# Side-chain swaps in a minibinder against a DUF72 protein

The target is a DUF72 domain-containing protein from Bacteroidota.

Target sequence: MDGKKFIGCSGYYYSYWKNRFYPEGTPAKDWLSYYAKVFKTVELNGTFYRTPRITTLQKYVAQTLSNFKFSAKMNRYITHVLRLKNCKTEIDNYLQLLQDGLSDKLANVLFQLPASFKFSTENLENILENVPHQSGSVIEFRDISWWTEEVYEAFKKAQLTFCNVDFPGLASHIVHTSNLFYLRMHGSPELFKSSYSTRELKIYAKHIPQDKDAFIYFNNTVYEAGYQNAQELIEILKAD

Starting binder sequence: MSTVEPEELNDLPDDEVFELFKREPDAVVAALFGQPDLEIEEDKKTGKLTATLTNPNTGEVATAEL

This is the structural model for those sequences.
């Protein structure tokens, strides 16, 4: 049984994309609806910085097709200030807001931790105690200490998704911990800017599991690389 | 280069994000789009985007063209 593949970008609202990705004459208020004709998913990044209004989330639903899916980045207060300690209520409240606003289009929530969040038994326990045990709970680490068999086994047991990344200084091998595959492509060697070659994209495509739902987000969005790479990966996967 | 990347805002206090908006509005808009303290208007004739950010701590307002 084949899983669904959702490929898109981290964010969509980039002024640099005006008259490039977004055709000339496309009003900015229509950018999401245009984006949704090209891609079937977006990773919402503004949710990291601020709590959105539910009406804003409801507009996102109204502007996208019925099969479109959102991933949302967890608020930075939870991941970067509280560092997942004693915050189950805060997580549950934020998840409830996202669910109420995005409804059945909410696919995943990304808990991106800072580089200072290094592996320790206490930090692992905080993840396991506070983050809901489900494959749509996606954890992204920025310190190499988390790439160990102990962590993978704990994530498998808890049904948490270990976020795969292309990011300087982190492991390049692919990890599978749940029935969901999640990958963030941040750009290398120029973080957030560099384009991936066709060869590089084909290498990543081989690691995307055919029998699992997969979410791949390009975060190299400073210029045009992100949306070009996302479109190219879609075409590579069609040819497979 | 002076271009600020989205993740450079991750640890900035709101007052510093507000001051950064004045210098690097495109980066702050990309990070904060969809949030209640940021409003964007498009001039129908020219297509020019104007962003208005409110400092949540002070209520101070800044405006920038994108």
């Amino acid at each position: 049984m084949d899983g669904k593949k959702f490929i898109g970008c981290s964010g969509y609202y980039y002024s640099y994309w005006k008259n490039r990705f977004y055709p000339e004459g496309t009003p900015a208020k229509d950018w999401l609806s245009y984006y949704a004709k090209v891609f079937k998913t977006v990773e919402l990044n503004g949710t990291f910085y601020r709590t959105p209004r539910i009406t804003t989330l409801q507009k996102y639903v109204a502007q996208t097709l019925s099969n479109f899916k959102f991933s949302a980045k967890m608020n930075r207060y939870i991941t970067h200030v509280l560092r997942l300690k004693n915050c189950k209520t805060e997580i549950d409240n934020y998840l409830q807001l996202l669910q109420d606003g995005l409804s059945d289009k909410l696919a995943n929530v990304l808990f991106q931790l800072p580089a200072s969040f290094k592996f320790s038994t206490e930090n692992l326990e905080n993840i396991l105690e506070n983050v809901p045990h489900q494959s749509g709970s996606v954890i992204e680490f920025r310190d190499i200490s988390w790439w160990t068999e102990e962590v993978y086994e704990a994530f498998k047991k808890a049904q948490l998704t270990f976020c795969n990344v292309d990011f300087p200084g982190l492991a390049s091998h692919i990890v599978h911990t749940s029935n969901l595959f999640y990958l963030r492509m941040h750009g290398s060697p120029e973080l957030f800017k560099s384009s991936y070659s066709t060869r590089e994209l084909k290498i990543y495509a081989k690691h995307i599991p055919q029998d699992k739902d997969a979410f791949i987000y390009f975060n190299n969005t400073v210029y045009e690389a992100g949306y070009q790479n996302a479109q190219e990966l879609i075409e590579i996967l069609k040819a497979d | 280069m002076s271009t600020v990347e989205p993740e450079e805002l991750n640890d900035l206090p709101d007052d510093e994000v507000f001051e950064l908006f004045k210098r690097e509005p495109d980066a702050v808009v990309a990070a904060l789009f969809g949030q209640p303290d940021l409003e964007i208007e498009e001039d129908k004739k020219t297509g020019k985007l104007t962003a208005t950010l409110t400092n949540p701590n002070t209520g101070e307002v800044a405006t920038a063209e994108l």

However plausible they look, all structures and binding effects here are computed, not measured.

## The contacts with target Phe192, Tyr49 and Arg50

Problem 1. Binder Glu5 rests against target Phe192 and forms a salt bridge with target Lys193. Describe the change in predicted affinity resulting from E5K.

Solution. Predicted affinity falls, and no reliable bound structure emerges. Repulsion between the new lysine and target Lys193 is a likely cause. The starting design remains the template, meaning the best design so far, on which each step builds.

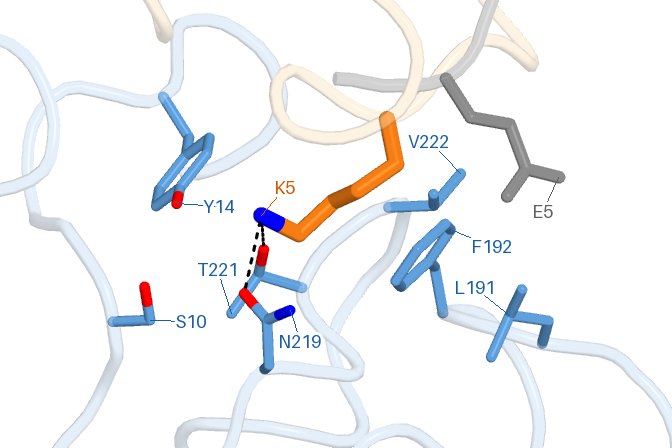
E5K near target Phe192 and Val222, with the old side chain gray, the new one orange and target residues blue. The close-ups each come from a single predicted structure, whose polar contacts are dashed; the discussion ignores those that don't recur across predictions.

Problem 2. Binder Leu9 touches target Tyr49 and hydrogen-bonds through its backbone to target Arg76. Binder Glu42 pairs with target Lys18 and contacts target Pro27 and Ala28. Does L9M+E42K do anything to predicted binding?

Solution. Yes, it weakens it greatly, and the binder cannot be placed with confidence. Reversing the charge beside target Lys18 may be responsible, but the swaps are not tested separately.

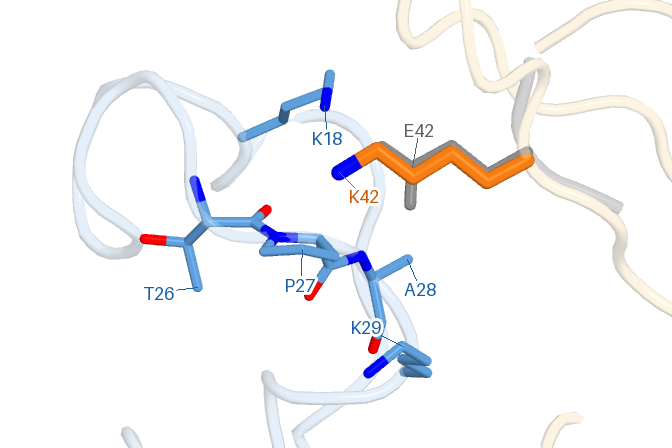
E42K, overlaid on the earlier pose, near target Lys18, Pro27 and Ala28.

Problem 3. Binder Gln35, in a loop, touches target Gly46 and Arg50 and hydrogen-bonds to that glycine's backbone. What is the expected affinity change for Q35A?

Solution. A large increase, and this variant becomes the template. The alanine still touches target Arg50, though the hydrogen bond is gone. Elsewhere, binder Glu5 leaves target Phe192, and binder Pro6 loses its backbone bond to target Tyr49. A small side chain probably lets the loop settle more comfortably.

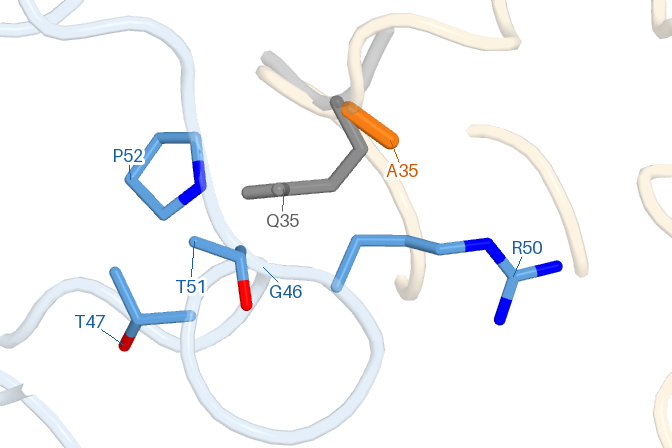
Q35A beside target Gly46 and Arg50.

Problem 4. Binder Pro6, in the first helix, sits against target Phe192 and Val222, while binder Gly47 grazes target Lys18. Might P6L+G47A be expected to bind more poorly?

Solution. Yes, much poorer binding is expected, with no dependable pose. Proline restricts the backbone and glycine permits unusual angles, so either swap could disturb the binder's shape.

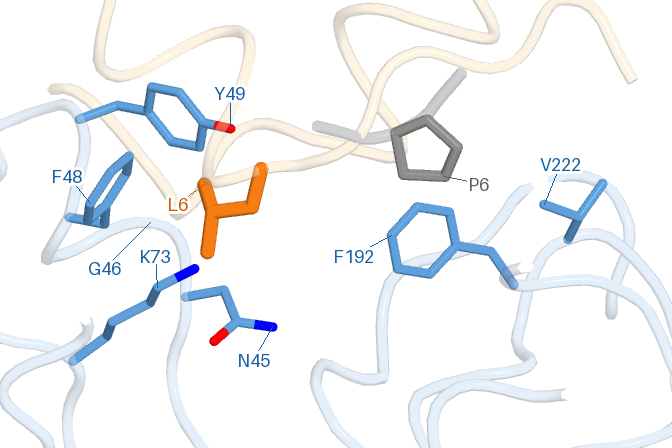
P6L, overlaid on the earlier pose, near target Tyr49, Phe192 and Val222.

Problem 5. Binder Leu9 contacts target Tyr49 and Arg76, whereas the binder's terminal Leu66 has no lasting target contact. Describe the change in predicted affinity resulting from L9S+L66F.

Solution. Predicted affinity falls sharply, and the binding mode becomes uncertain. Losing leucine's hydrophobic cover over target Tyr49 is the likelier cause, although L66F may contribute.

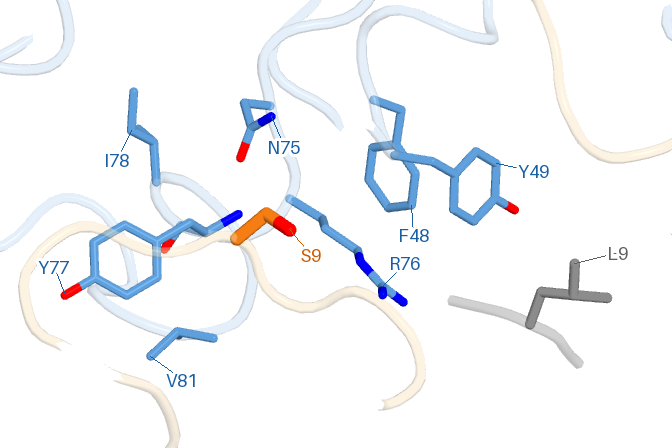
L9S, overlaid on the earlier pose, near target Tyr49 and Arg76.

Problem 6. Binder Glu7, in the first helix, makes a salt bridge with target Arg142 and leans on target Phe192. Does E7R change predicted binding at all?

Solution. Yes, it weakens it. The arginine hydrogen-bonds to target Tyr14, Asn219 and Thr221, and binder Glu8 takes over the old contacts. However, binder Pro6 leaves target Phe192, and binder Asn10 loses its hydrogen bond to target Tyr49. The rearrangement seems to cost more than the new bonds repay.

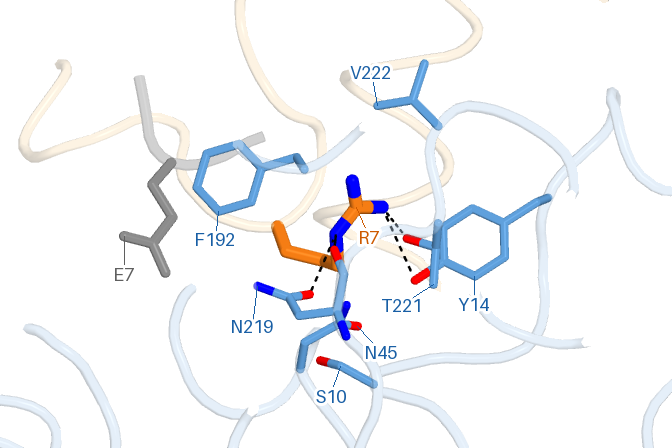
E7R near target Tyr14, Asn219 and Thr221, with the old binder overlaid on the new pose.

Problem 7. Binder Val17, in the second helix, only brushes target Arg50 and Arg76. Binder Ile40, in the first strand, meets target Tyr13. What is the expected affinity change for V17I+I40V?

Solution. An increase, and both swaps join the template. Binder Ile17 reaches target Tyr49, while binder Val40 stays against target Tyr13. The added hydrophobic contact plausibly helps, though this step isolates neither swap.

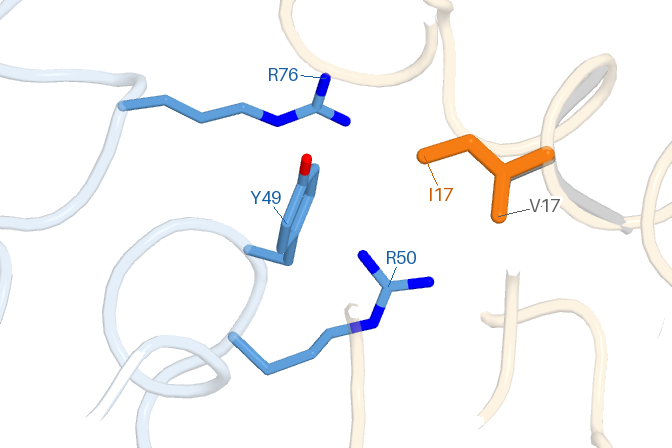
V17I beside target Tyr49, Arg50 and Arg76.

Problem 8. Binder Glu7 still contacts target Arg142 and Phe192. Might E7W be expected to bind more poorly?

Solution. No; binding should be similar, and the template is unchanged. The tryptophan lies against target Phe192 and Val222, where nonpolar contact may make up for the lost salt bridge.

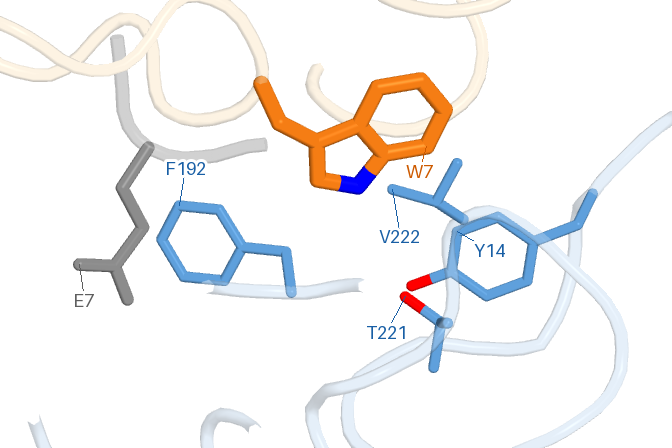
E7W near target Phe192 and Val222, with the old binder overlaid on the new pose.

## Around target Arg53 and Arg76

Problem 9. Binder Pro13 skims target Arg76, and binder Pro36 rests on target Arg53. Describe the change in predicted affinity resulting from P13W+P36W.

Solution. Predicted affinity falls steeply. Binder Trp13 meets target Arg76 and Val81, and binder Trp36 lies against target Arg50, but binder Asp14 loses its salt bridge to target Arg76. That loss, or the removal of two loop-stiffening prolines, may outweigh the added surface.

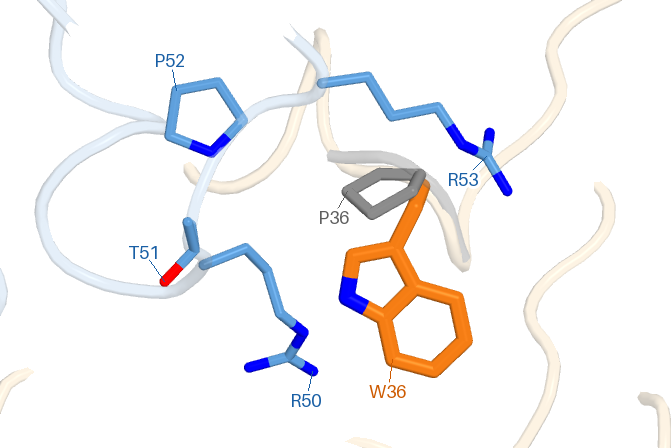
P36W beside target Arg50 and Arg53.

Problem 10. Binder Leu9 contacts target Tyr49 and Arg76, while binder Asp11 just reaches target Arg76 and His80. Does L9I+D11L do anything to predicted binding?

Solution. Yes, it weakens it greatly. Binder Leu11 settles against target Phe48 and His80, but binder Ile9 holds no stable contact. Target Tyr49 trades contacts with binder Asn10 and Ala31 for ones with binder Asp14, Ala35 and Asp37. Isoleucine branches closer to the backbone than leucine and may fit poorly, though either swap could drive the shift.

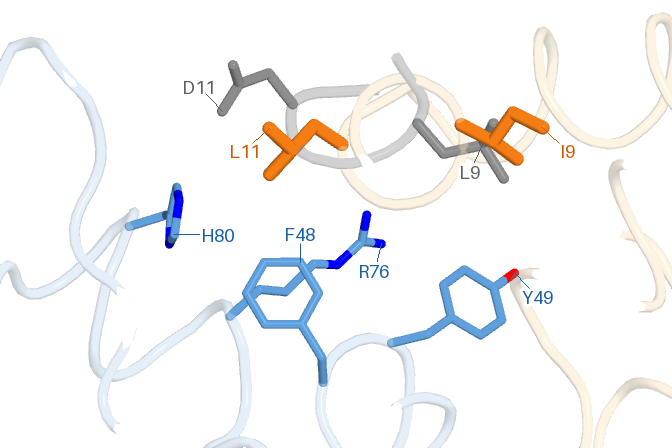
L9I+D11L near target Phe48, Tyr49, Arg76 and His80.

## The aromatic patches at target Phe192 and Tyr13

Problem 11. Binder Glu5, just before the first helix, forms a salt bridge with target Lys193. What is the expected affinity change for E5W?

Solution. None to speak of, so the swap is not kept. The tryptophan spreads over target Tyr14, Phe192, Thr221 and Val222, but the salt bridge disappears and binder Pro6 parts from target Phe192. Gains and losses appear to cancel.

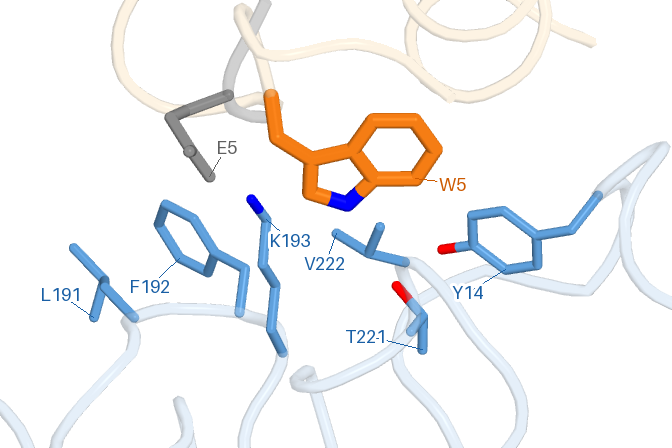
E5W among target Tyr14, Phe192, Lys193 and Val222.

Problem 12. Binder Phe33, in a loop, lies against target Tyr12 and Tyr13. Might F33I be expected to bind more poorly?

Solution. No; binding should be similar, and the template stays. The isoleucine keeps only the contact with target Tyr13, while binder Leu49 gains one with target Ala28. An aromatic ring seems dispensable here.

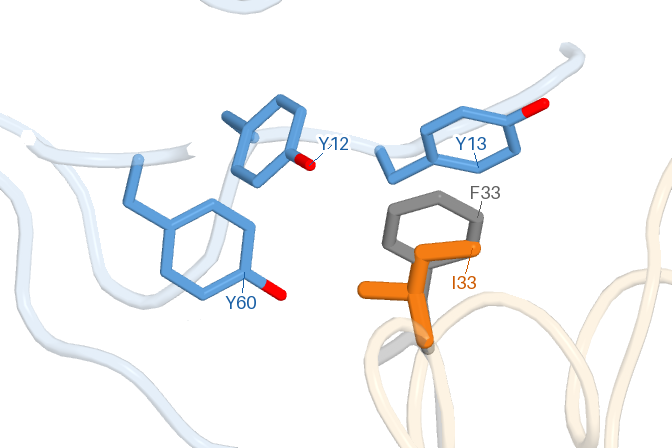
F33I beside target Tyr12, Tyr13 and Tyr60.

Problem 13. With binder Phe33 still against target Tyr12 and Tyr13, describe the change in predicted affinity resulting from F33G.

Solution. Predicted affinity falls sharply. The glycine makes only glancing contact with target Tyr13, Gly46 and Tyr60. Other contacts shift too, with binder Glu42 losing its hold on target Pro27 and Ala28. Removing the side chain altogether may loosen the loop and unsettle the nearby strand.

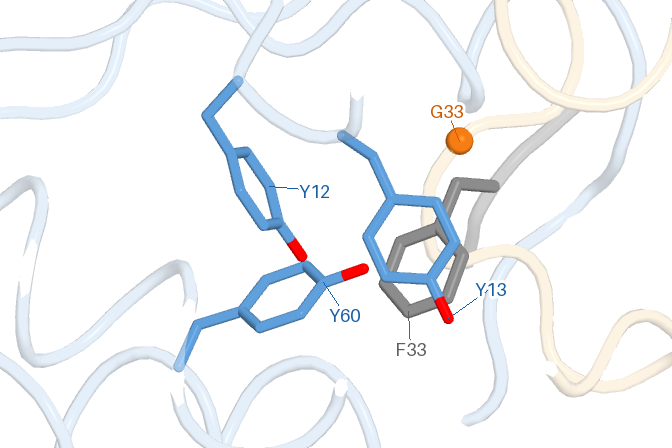
F33G beside target Tyr12, Tyr13 and Tyr60.

Problem 14. Binder Glu5 pairs with target Lys193, and binder Glu7 pairs with target Arg142 while touching target Phe192. Does E5A+E7Q change predicted binding at all?

Solution. Yes, it strengthens it, and both swaps enter the template. Binder Ala5, Gln7 and Glu8 all touch target Phe192, which binder Pro6 leaves, and the glutamine hydrogen-bonds to target Asn219 and Thr221. Binder Asn10 gains hydrogen bonds to target Tyr49 and Gln112, while binder Leu9 loses its backbone bond to target Arg76. A neutral amide may suit this polar spot with less disruption than arginine, but the credit belongs to the pair.

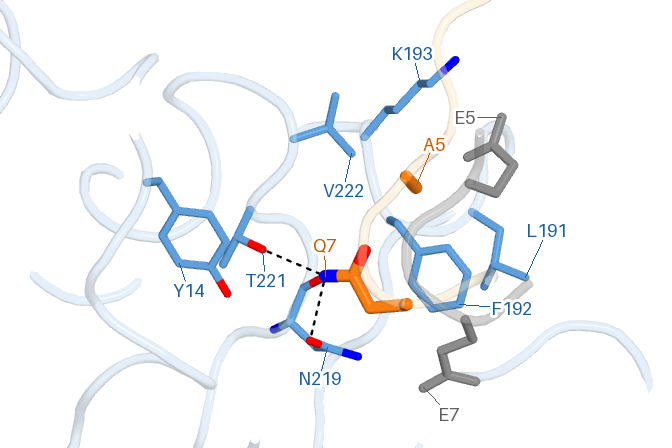
E5A+E7Q near target Phe192, Lys193, Asn219 and Thr221.

Problem 15. In this template, binder Phe33 again touches target Tyr12 and Tyr13. What is the expected affinity change for F33S?

Solution. None to speak of, and phenylalanine stays. The serine remains against target Tyr13. Since both isoleucine and serine are tolerated, glycine's penalty probably reflects flexibility or the lack of any side chain, more than lost hydrophobic bulk.

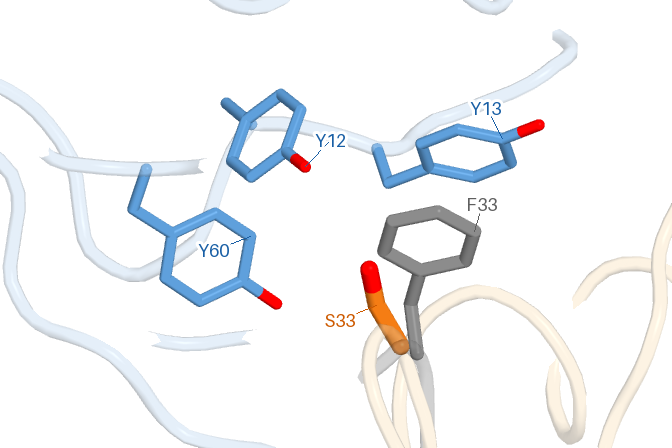
F33S beside target Tyr12, Tyr13 and Tyr60.

## The binder's third helix and the loop after it

Problem 16. Binder Asp26 hydrogen-bonds to target Ser15. Might D26E be expected to bind more poorly?

Solution. No; binding should be similar, so the template stands. The longer glutamate only grazes target Ser15, suggesting that this hydrogen bond contributes little.

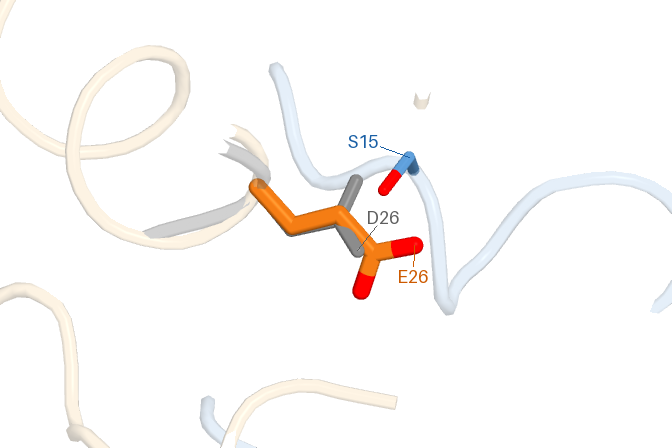
D26E beside target Ser15.

Problem 17. Binder Asp26 bonds to target Ser15, and binder Val29 sits on target Tyr13. Describe the change in predicted affinity resulting from D26L+V29L.

Solution. Predicted affinity falls. Binder Leu26 scarcely reaches target Ser15, and binder Leu29 touches target Tyr13, which binder Val40 now leaves. Binder Glu8 also parts from target Phe192, and binder Asn10 loses a hydrogen bond to target Tyr49. Crowding at binder position 29 or lost polarity at 26 could be responsible.

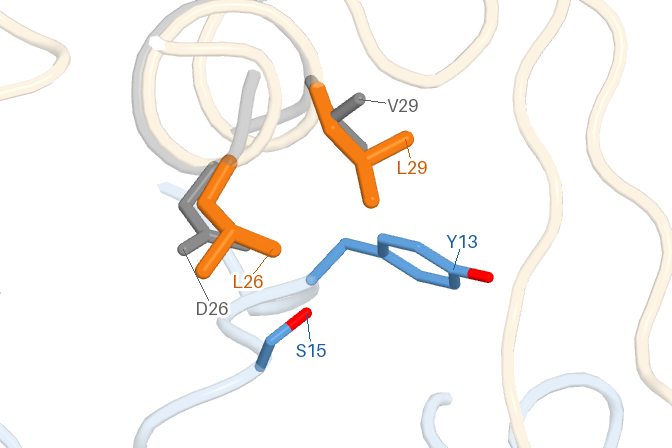
D26L+V29L beside target Tyr13 and Ser15.

Problem 18. Binder Ala35 rests against target Arg50. Does A35K do anything to predicted binding?

Solution. Yes, it weakens it greatly, leaving no trustworthy bound structure. A long, positive side chain probably both crowds and repels target Arg50, consistent with alanine also outperforming glutamine here.

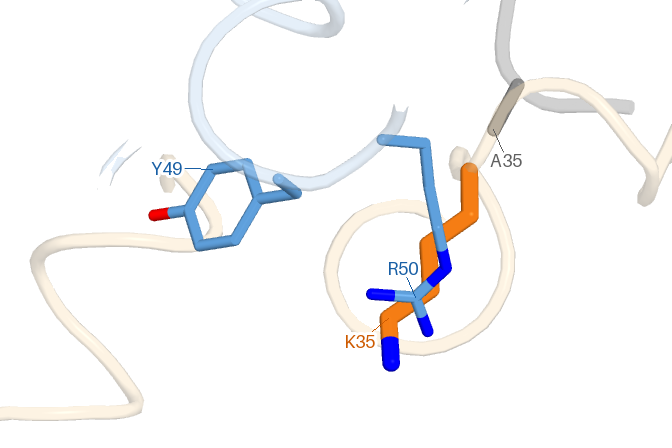
A35K, overlaid on the earlier pose, near target Tyr49 and Arg50.

## The whole interface

The best design carries E5A+E7Q+V17I+Q35A+I40V. Its interface is confidently modelled, and it is predicted to bind far better than the start.

Final binder sequence: MSTVAPQELNDLPDDEIFELFKREPDAVVAALFGAPDLEVEEDKKTGKLTATLTNPNTGEVATAEL

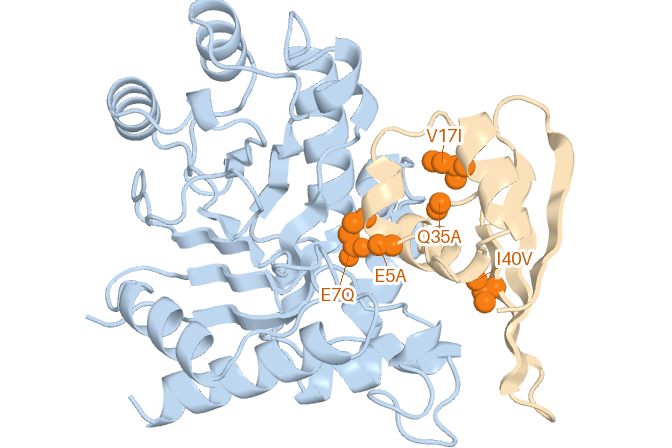
The final complex, with the target pale blue, the binder pale orange and side chains that differ from the start as orange spheres.

The predictions favor a binder that surrounds target Tyr49 with nonpolar side chains, here Leu9, Ile17, Ala31 and Leu32, while binder Asn10 supplies hydrogen bonds. Every variant that replaces binder Leu9 fares far worse, although each carries a second swap. Beside target Arg50, the clearest preference is for a small residue, alanine, at binder position 35. Acidic binder residues Asp14, Asp37 and Glu42 complement the positive charges of target Arg76, Arg50 and Lys18.

Near target Phe192, the predictions favor alanine and glutamine together at binder positions 5 and 7, and tryptophan at either brings no net gain. Target Tyr13 is covered by binder Val29, Val40 and position 33, where phenylalanine, isoleucine and serine all serve.

The predictions argue against positive charge at binder positions 5, 7 and 35, and against glycine at 33. Less certainly, because the swaps come in pairs, they also disfavor lysine at binder position 42 and bulky replacements for the binder's interface prolines.